Side-chain substitutions in a minibinder against a bacterial DUF4440 protein

The target is a DUF4440 domain-containing protein from bacteria.

Target sequence: MTEDEHAIRALVDTWMSASKAGDTQTLLGLMTDDMVFMTPDREPFGKQAFAAASQAQQGMRIEGTAEILELRVVGDWAFMRNRIDIRVWPPGTAEPIRHAGYTLTLAHKNAAGQWQLARDANLVGPKP

Starting binder sequence: MTDKEELVEELKEAFEARIQGTMDDYDEEYGDQATEEDKAELYRALQAFKKDFIDNVKRFLAQ

Here is the predicted structure of the unmutated complex.
């Protein structure tokens, strides 16, 4: 496993642990300033909208996994295909909402040698 | 081919494979309920989403 592949896998691990902890500041540090999130049924949104949503979700219980199924590093760029399978408990509920599916994600290595998420196509949806 | 061009081609291929996987999952789950028109509509929506994403990536890489 190359140094770049190792760093990208660590990035995804940090993303998952920060998400579960409600650690918005760590999540913001893992993405480029011009990060764009795309889904098929909503307008693309950026880092500011993500931060607001992340802060609104603080305290929610989140369990699950993000698995890199495919990772390609090309120079200072990489793409990955991920399998997402998470459960989220809204406040005051006993029943989780399951979200599962795939993402296709572009990452970029900045001038300091750190990998950050840059673009994300999210095909994750509610599942029974 | 440049690094950026190679990346775009890899993304297109990965996205196309994911579309095919999504169509297979849809058919397995809803195939006895869905018409051919329903399947075609989903396919077109996924292809439009792919185009939108790839166009966005290209604009980002052009900066």
């Amino acid at each position: 496993m190359t140094e770049d592949e190792h760093a990208i896998r660590a990035l995804v691990d940090t993303w998952m642990s920060a998400s579960k902890a409600g650690d918005t500041q760590t999540l913001l540090g893992l993405m480029t300033d011009d990060m764009v999130f795309m889904t098929p049924d909503r307008e693309p949104f950026g880092k500011q909208a993500f931060a607001a949503a992340s802060q609104a979700q603080q305290g929610m219980r989140i369990e699950g996994t993000a698995e890199i199924l495919e990772l390609r590093v090309v120079g200072d760029w990489a793409f990955m295909r991920n399998r997402i399978d998470i459960r989220v408990w809204p406040p005051g509920t006993a029943e989780p909402i399951r979200h599962a599916g795939y993402t296709l994600t572009l990452a970029h290595k900045n001038a300091a040698g750190q990998w950050q998420l840059a673009r994300d196509a999210n095909l994750v949806g509610p599942k029974p | 081919m440049t690094d950026k061009e190679e990346l775009v081609e890899e993304l297109k291929e990965a996205f196309e494979a994911r579309i095919q996987g999504t169509m297979d999952d849809y058919d397995e789950e809803y195939g006895d309920q869905a018409t051919e028109e329903d399947k075609a509509e989903l396919y077109r929506a996924l292809q439009a989403f792919k185009k939108d994403f790839i166009d966005n990536v290209k604009r980002f890489l052009a900066q």

All structures and binding effects described here are computed predictions, and none has been measured.

Suppose we change valine 57 to glutamate in the binder's second helix. Would it become a poorer binder? Yes, the prediction is a poorer one. Val57 rests against the target's Arg119, so an acid might seem a natural partner, but the variant has no reliably modelled binding position. Perhaps this spot needs nonpolar contact more than an opposite charge. The starting sequence remains our working design, the best so far and the one on which each variant is built.

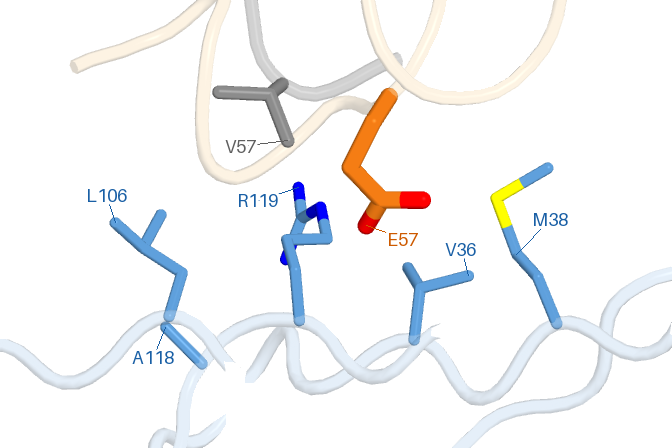
Valine 57 to glutamate, laid onto the earlier design's pose, with the old side chain gray, the new one orange, and target residues including Met38, Leu106 and Arg119 blue. These views use one predicted model apiece and draw its polar contacts as dashes; some don't hold up in repeat predictions, and the text doesn't count them.

Does changing phenylalanine 15 to threonine, in the first helix, make the binder stick better? No, predicted binding gets worse. The ring of Phe15 lies against Leu104 and Ala121 on the target's strands. Threonine is smaller and partly polar, so it probably leaves that greasy surface poorly covered, although the complex is too uncertain to show this. We keep Phe15.

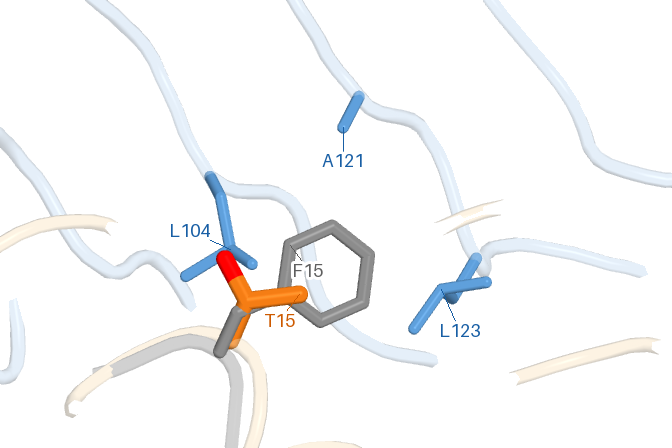
Phenylalanine 15 to threonine, with target Leu104, Ala121 and Leu123.

How, then, does phenylalanine 15 to isoleucine affect recognition of the target? Predicted recognition suffers again, and no dependable complex emerges. Isoleucine is fully nonpolar, so threonine's hydroxyl cannot explain both results. The likelier reading is that these smaller, branched side chains lack the ring's reach and breadth over target Leu104 and Ala121. The working design stands.

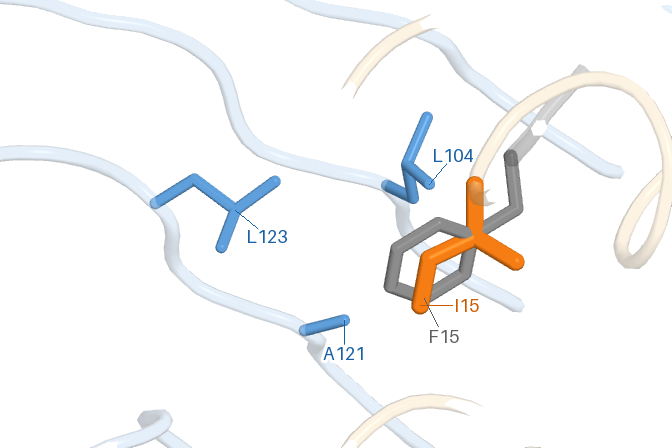
Phenylalanine 15 to isoleucine, with target Leu104, Ala121 and Leu123.

What is your verdict on alanine 14 to glutamate together with aspartate 52 to glutamate: tighter, looser or the same? Much looser, by prediction. The binder's Ala14, on the first helix, sits against target Phe79, while its Asp52, on the second, only grazes target Met38. A charge pressed against the aromatic ring is a plausible culprit, but the variant cannot be placed with confidence, and the pairing prevents us from blaming either substitution alone. Neither is kept.

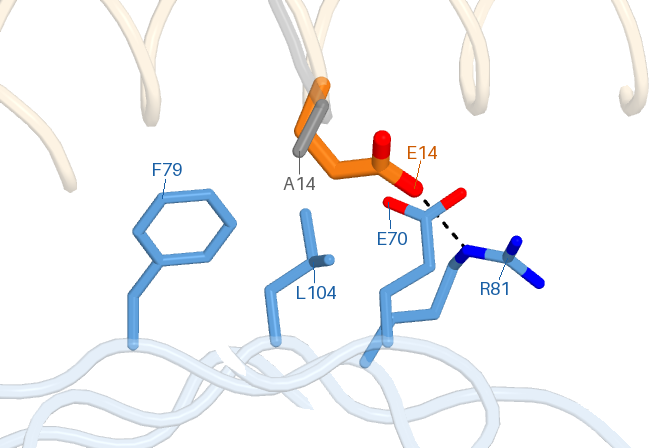
Alanine 14 to glutamate, with target Glu70, Phe79, Arg81 and Leu104.

Suppose instead we change alanine 14 to tyrosine. Would binding be poorer? Yes, it is predicted to be far poorer. One could imagine tyrosine stacking on target Phe79, yet no convincing bound arrangement appears. Alanine's methyl group probably fits where the helix comes close to the target's sheet, and a large ring would hold the two apart. Ala14 stays.

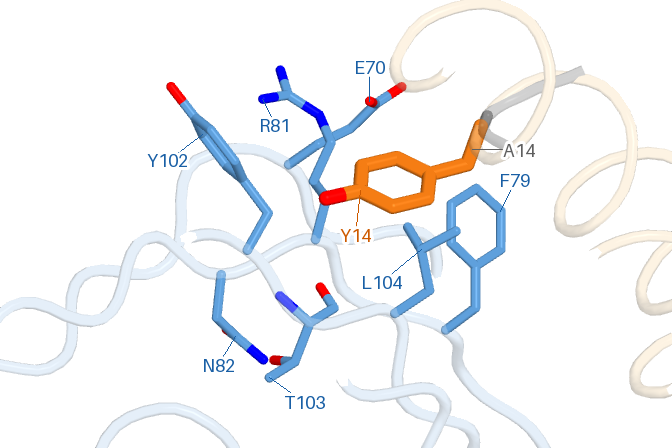
Alanine 14 to tyrosine, laid onto the earlier design's pose, with target Phe79, Arg81, Tyr102 and Leu104.

Would you expect aspartate 52 to phenylalanine to improve the binder's grip? It makes predicted binding worse. Asp52 hardly reaches target Met38, and aromatic rings often sit well against methionine, but here the binder's placement becomes uncertain. The ring may be too bulky for this spot, though the faint original contact does not explain the loss. We retain Asp52.

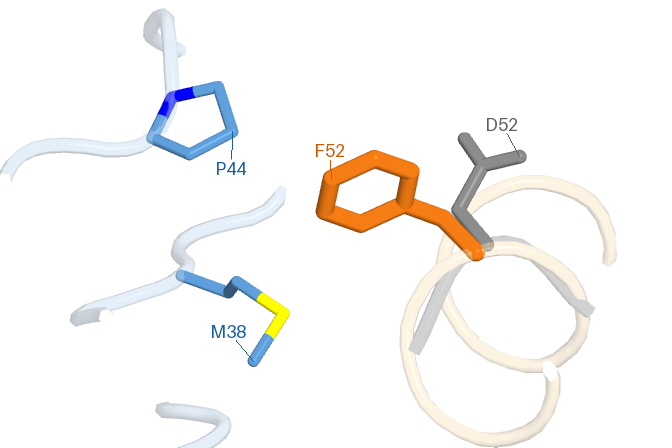
Aspartate 52 to phenylalanine, with target Met38 and Pro44.

What happens to recognition if we combine phenylalanine 15 to valine with phenylalanine 53 to isoleucine? It is predicted to suffer. The binder's Phe15 covers target Leu104 and Ala121, and its Phe53 reaches from the second helix to target Met38, Arg119, Asp120 and Ala121. Shrinking both rings probably hollows out the middle of the interface, but there is no trustworthy structure to inspect and no way to divide the blame. Both phenylalanines remain.

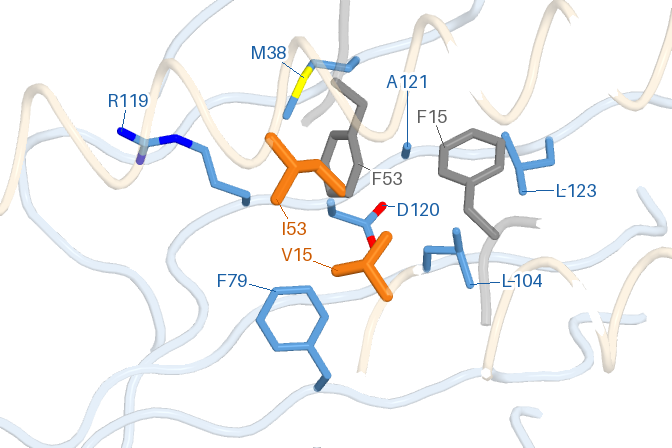
Phenylalanine 15 to valine and phenylalanine 53 to isoleucine, with target Met38, Leu104, Arg119 and Ala121.

Tighter, looser or the same for phenylalanine 49 to lysine? Far looser, in the prediction. From the second helix, Phe49 spreads across the target's Met38, Thr39, Pro40, Ala121 and Leu123, a largely nonpolar patch where strands meet loops. With lysine, the binder finds no well-defined position. Burying a charged amine here would presumably strip it of water and offer little in return. Phe49 is retained.

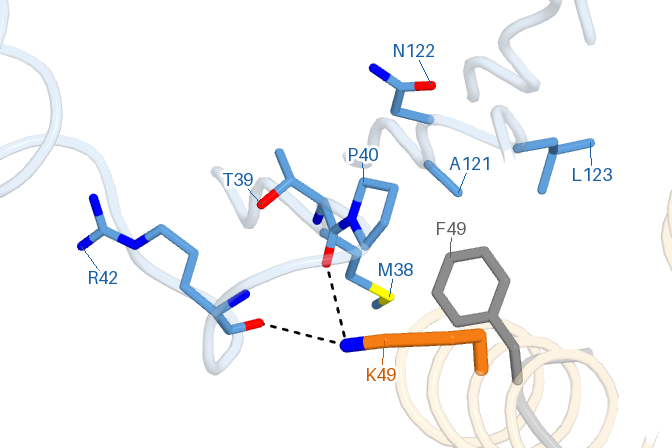
Phenylalanine 49 to lysine, with target Met38, Thr39, Pro40, Ala121 and Leu123.

Suppose we shorten glutamate 29 to aspartate in the first helix. Would this be a poorer binder? No, it is predicted to be a better one. Glu29 has no consistent partner, whereas Asp29 forms a salt bridge with target Lys127 and lies against Pro128 in the same loop. Nearby, binder Asp25 gains a salt bridge to target Arg83, and binder Tyr30 meets target Pro128. Since the charge is unchanged, the benefit likely comes from where the shorter, less flexible side chain holds it. This variant becomes the working design.

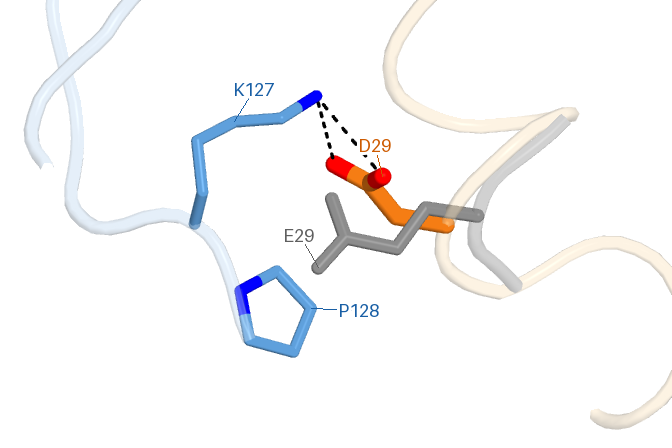
Glutamate 29 to aspartate, with the old binder laid onto the new pose, beside target Lys127 and Pro128.

Does phenylalanine 60 to leucine, near the end of the second helix, make the binder stick better? Yes, predicted binding improves greatly. Phe60 touches the target's Asp34, Trp77, Leu106, Ala118 and Arg119. Leu60 keeps only Trp77 and Arg119, and binder Leu7 also loses contact with target Leu106. These losses do not explain the gain. Possibly leucine fits more comfortably where the rigid ring was crowded. Leu60 joins Asp29 in the working design.

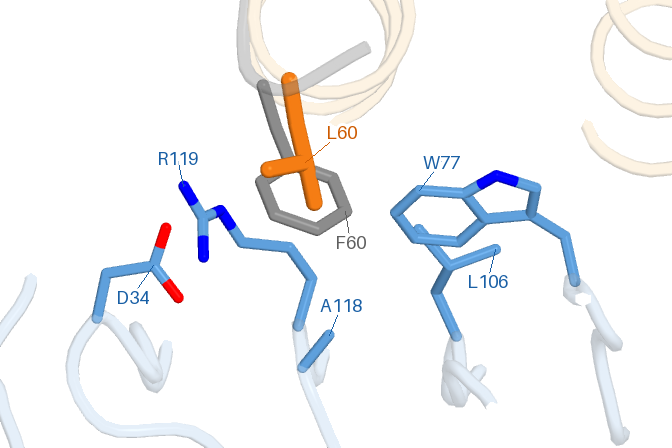
Phenylalanine 60 to leucine, with target Asp34, Trp77, Leu106, Ala118 and Arg119.

How might leucine 46 to phenylalanine, also in the second helix, affect recognition? Modelled recognition suffers. Leu46 just brushes target Leu123, while Phe46 presses against both Leu123 and Pro40. The added contact does not account for the result, though fitting a ring against these loops may cost more than it returns. We stay with Leu46.

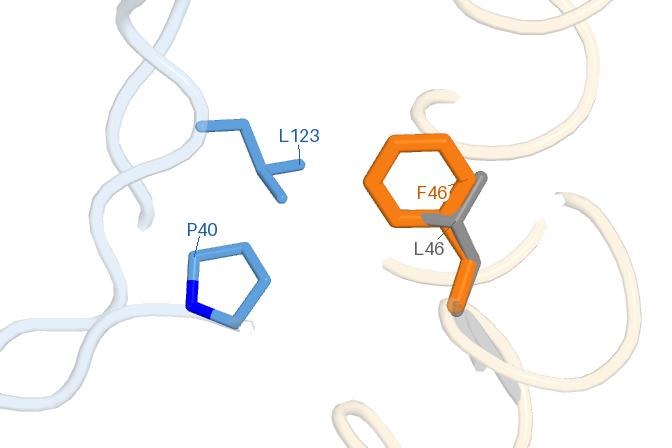
Leucine 46 to phenylalanine, with target Pro40 and Leu123.

Your verdict on leucine 7 to isoleucine plus phenylalanine 53 to isoleucine: tighter, looser or the same? Computed binding is much looser. Leu7, on the first helix, contacts target Val74, Trp77 and Phe79, while Phe53 covers target Met38 and the strand from Arg119 to Ala121. The variant yields no reliable complex. Both variants carrying Ile53 have fared badly, which suggests that the ring matters, but neither tests it alone. The working design is unchanged.

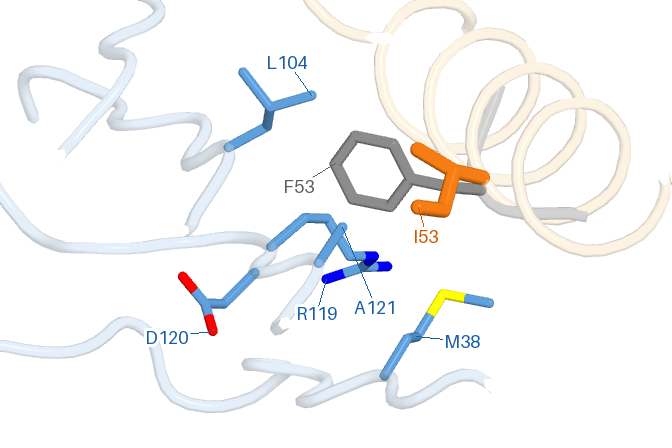
Phenylalanine 53 to isoleucine, laid onto the earlier design's pose, with target Met38, Leu104, Arg119, Asp120 and Ala121.

Suppose we change glutamate 10 to tyrosine in the first helix. Would binding be poorer? No, it is predicted to be about as good as before. Glu10 forms a salt bridge with target Arg72 and touches target Phe79, while Tyr10 simply lies against Arg72. Either the ring makes up for the lost charge pair, or that pair was worth little. The substitution is not carried forward.

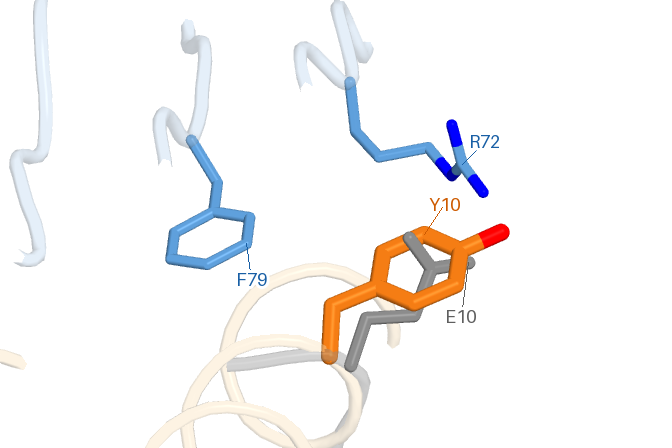
Glutamate 10 to tyrosine, with target Arg72 and Phe79.

In your view, does aspartate 3 to methionine help the binder hold on? No, predicted binding stays roughly where it was. Both side chains touch target Val74 from the start of the first helix. Methionine is the better chemical match for valine, but this edge position is probably too exposed for that to matter. Asp3 stays.

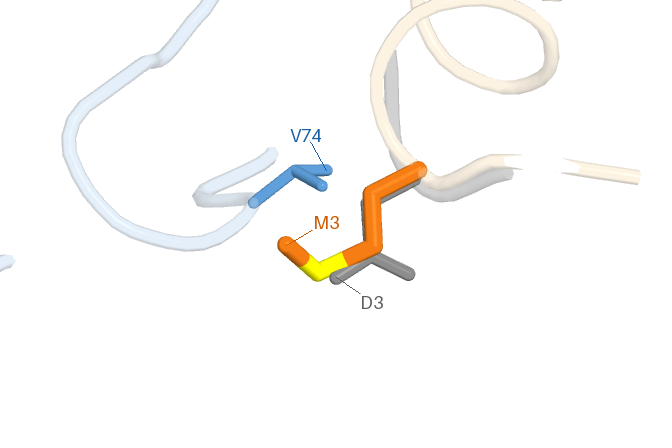
Aspartate 3 to methionine, with target Val74.

What does alanine 14 to leucine do to recognition? It is predicted to weaken it. Ala14 touches target Phe79, and Leu14 reaches Arg81 and Leu104 as well. Nonpolar chemistry should suit this surface, so size is the likelier problem, in keeping with the larger loss seen with tyrosine. We keep alanine, which seems to let the helix settle close to the sheet.

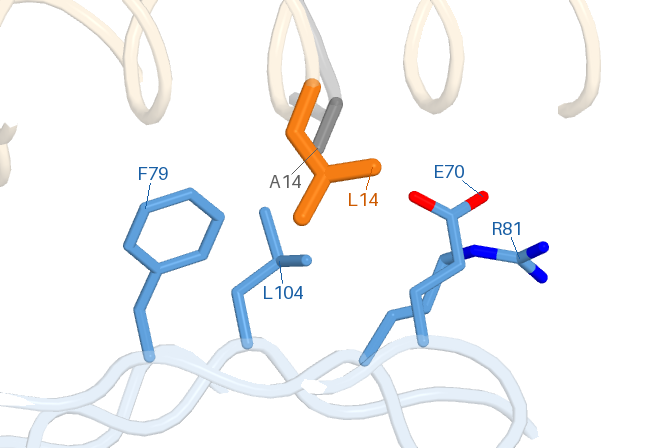
Alanine 14 to leucine, with target Glu70, Phe79, Arg81 and Leu104.

Tighter, looser or the same for glutamate 10 to leucine together with arginine 18 to valine, both in the first helix? Much tighter, by prediction. Leu10 gives up the salt bridge to target Arg72 but still lies against that residue and Phe79. Arg18 held a positive charge close to the target's own Arg81, and Val18 keeps the contacts with Arg81 and Tyr102 without it. Elsewhere, binder Leu7 regains target Leu106, binder Ala17 meets target Arg81, and binder Asp25 adds a salt bridge to target Lys127.

Relief of charge repulsion and a greasier partner for Phe79 are both plausible causes, and we cannot separate them. Both substitutions enter the working design.

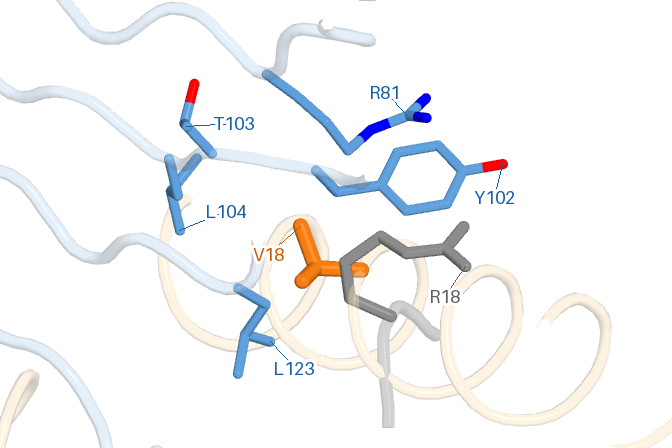
Arginine 18 to valine, with target Arg81, Tyr102, Leu104 and Leu123.

Suppose we now change leucine 7 to isoleucine on its own. Would the binder be poorer? No, it is expected to be about as good. Ile7 keeps target Val74, Trp77 and Phe79 and trades Leu106 for Ala78, while binder Glu6 picks up target Val74. This tolerance points toward Ile53 as the trouble in the earlier pairing, although the working design has changed since then. We leave Leu7 in place.

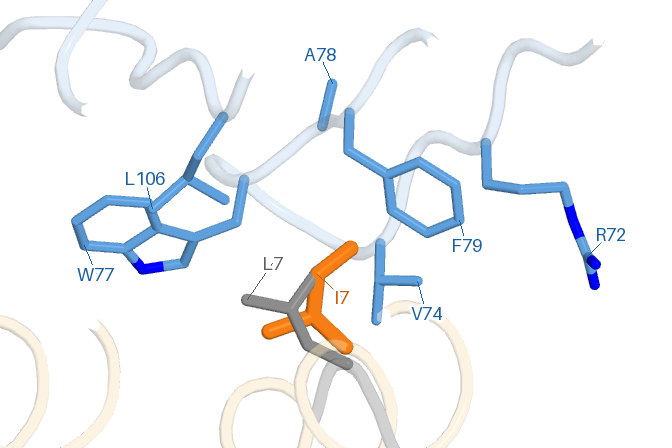
Leucine 7 to isoleucine, with target Val74, Trp77, Ala78, Phe79 and Leu106.

Do phenylalanine 49 to leucine and aspartate 52 to valine together make the binder stick better? No, computed binding hardly moves. Leu49 holds on to target Met38, Thr39, Pro40 and Leu123 but loses Ala121. The binder's Val52 settles against target Met38, and its Val18 reaches target Leu123. Set beside the lysine result, this suggests that position 49 chiefly needs nonpolar bulk, though a gain from one substitution could hide a loss from the other. Neither is adopted.

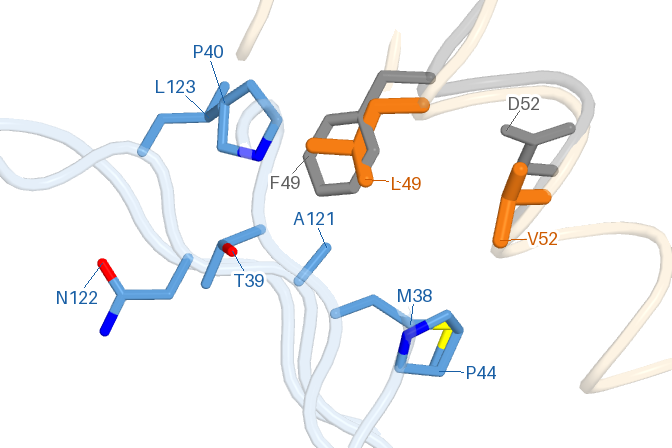
Phenylalanine 49 to leucine and aspartate 52 to valine, with target Met38, Pro40, Ala121 and Leu123.

How does aspartate 25 to glycine, in the first helix, affect recognition? Predicted recognition looks essentially the same. The salt bridges to target Arg83 and Lys127 disappear, Gly25 only skims Lys127, and binder Leu10 loses touch with target Arg72. Surface salt bridges compete with water, which may be why these appear dispensable. The working design keeps Asp25.

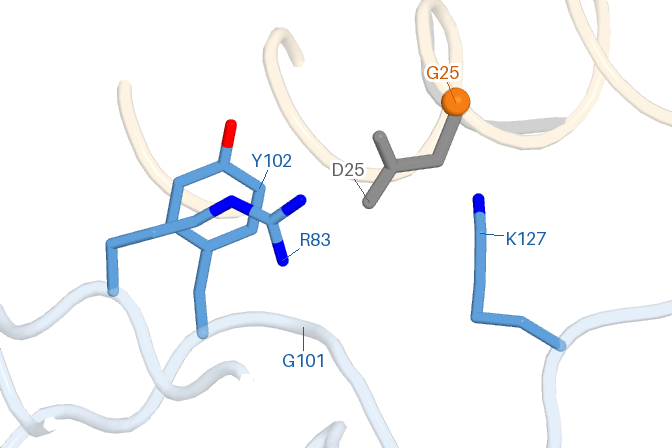
Aspartate 25 to glycine, with target Arg83, Gly101, Tyr102 and Lys127.

The best design overall therefore carries glutamate 10 to leucine, arginine 18 to valine, glutamate 29 to aspartate and phenylalanine 60 to leucine. It is predicted to bind far better than the start, and its interface is modelled with confidence.

Final binder sequence: MTDKEELVELLKEAFEAVIQGTMDDYDEDYGDQATEEDKAELYRALQAFKKDFIDNVKRLLAQ

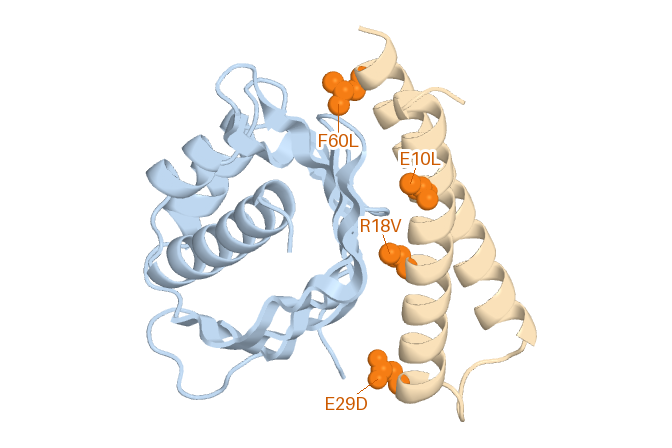
The whole final complex, with the target pale blue, the binder pale orange, and the side chains that differ from the start as orange spheres.

So what does this target want from a binder? The predictions favor two helices that lay a nonpolar face across its strands. At the center, they favor phenylalanine at binder position 15, over target Leu104 and Ala121, and probably at 53, over target Met38 and Arg119 to Ala121. Position 49 calls for a large nonpolar side chain by target Pro40 and Leu123, with leucine tolerated at least alongside binder Val52. Position 7 accepts leucine or isoleucine against target Trp77 and Phe79.

Around that center, the predictions favor modest size in the binder: alanine at 14, valine at 57, and leucine over phenylalanine at 46 and especially at 60. They also favor leucine at 10 and valine at 18 as a pair, which removes a positive charge beside target Arg81, and aspartate at 29, facing target Lys127. Positions 3 and 25 look forgiving in the variants tried.

The things to avoid, on these predictions, are lysine at 49, glutamate at 57, smaller side chains at 15, larger ones at 14 and phenylalanine at 52. A side chain that touches more of this target can still lower predicted binding, so choose each one for how its size and charge fit the site.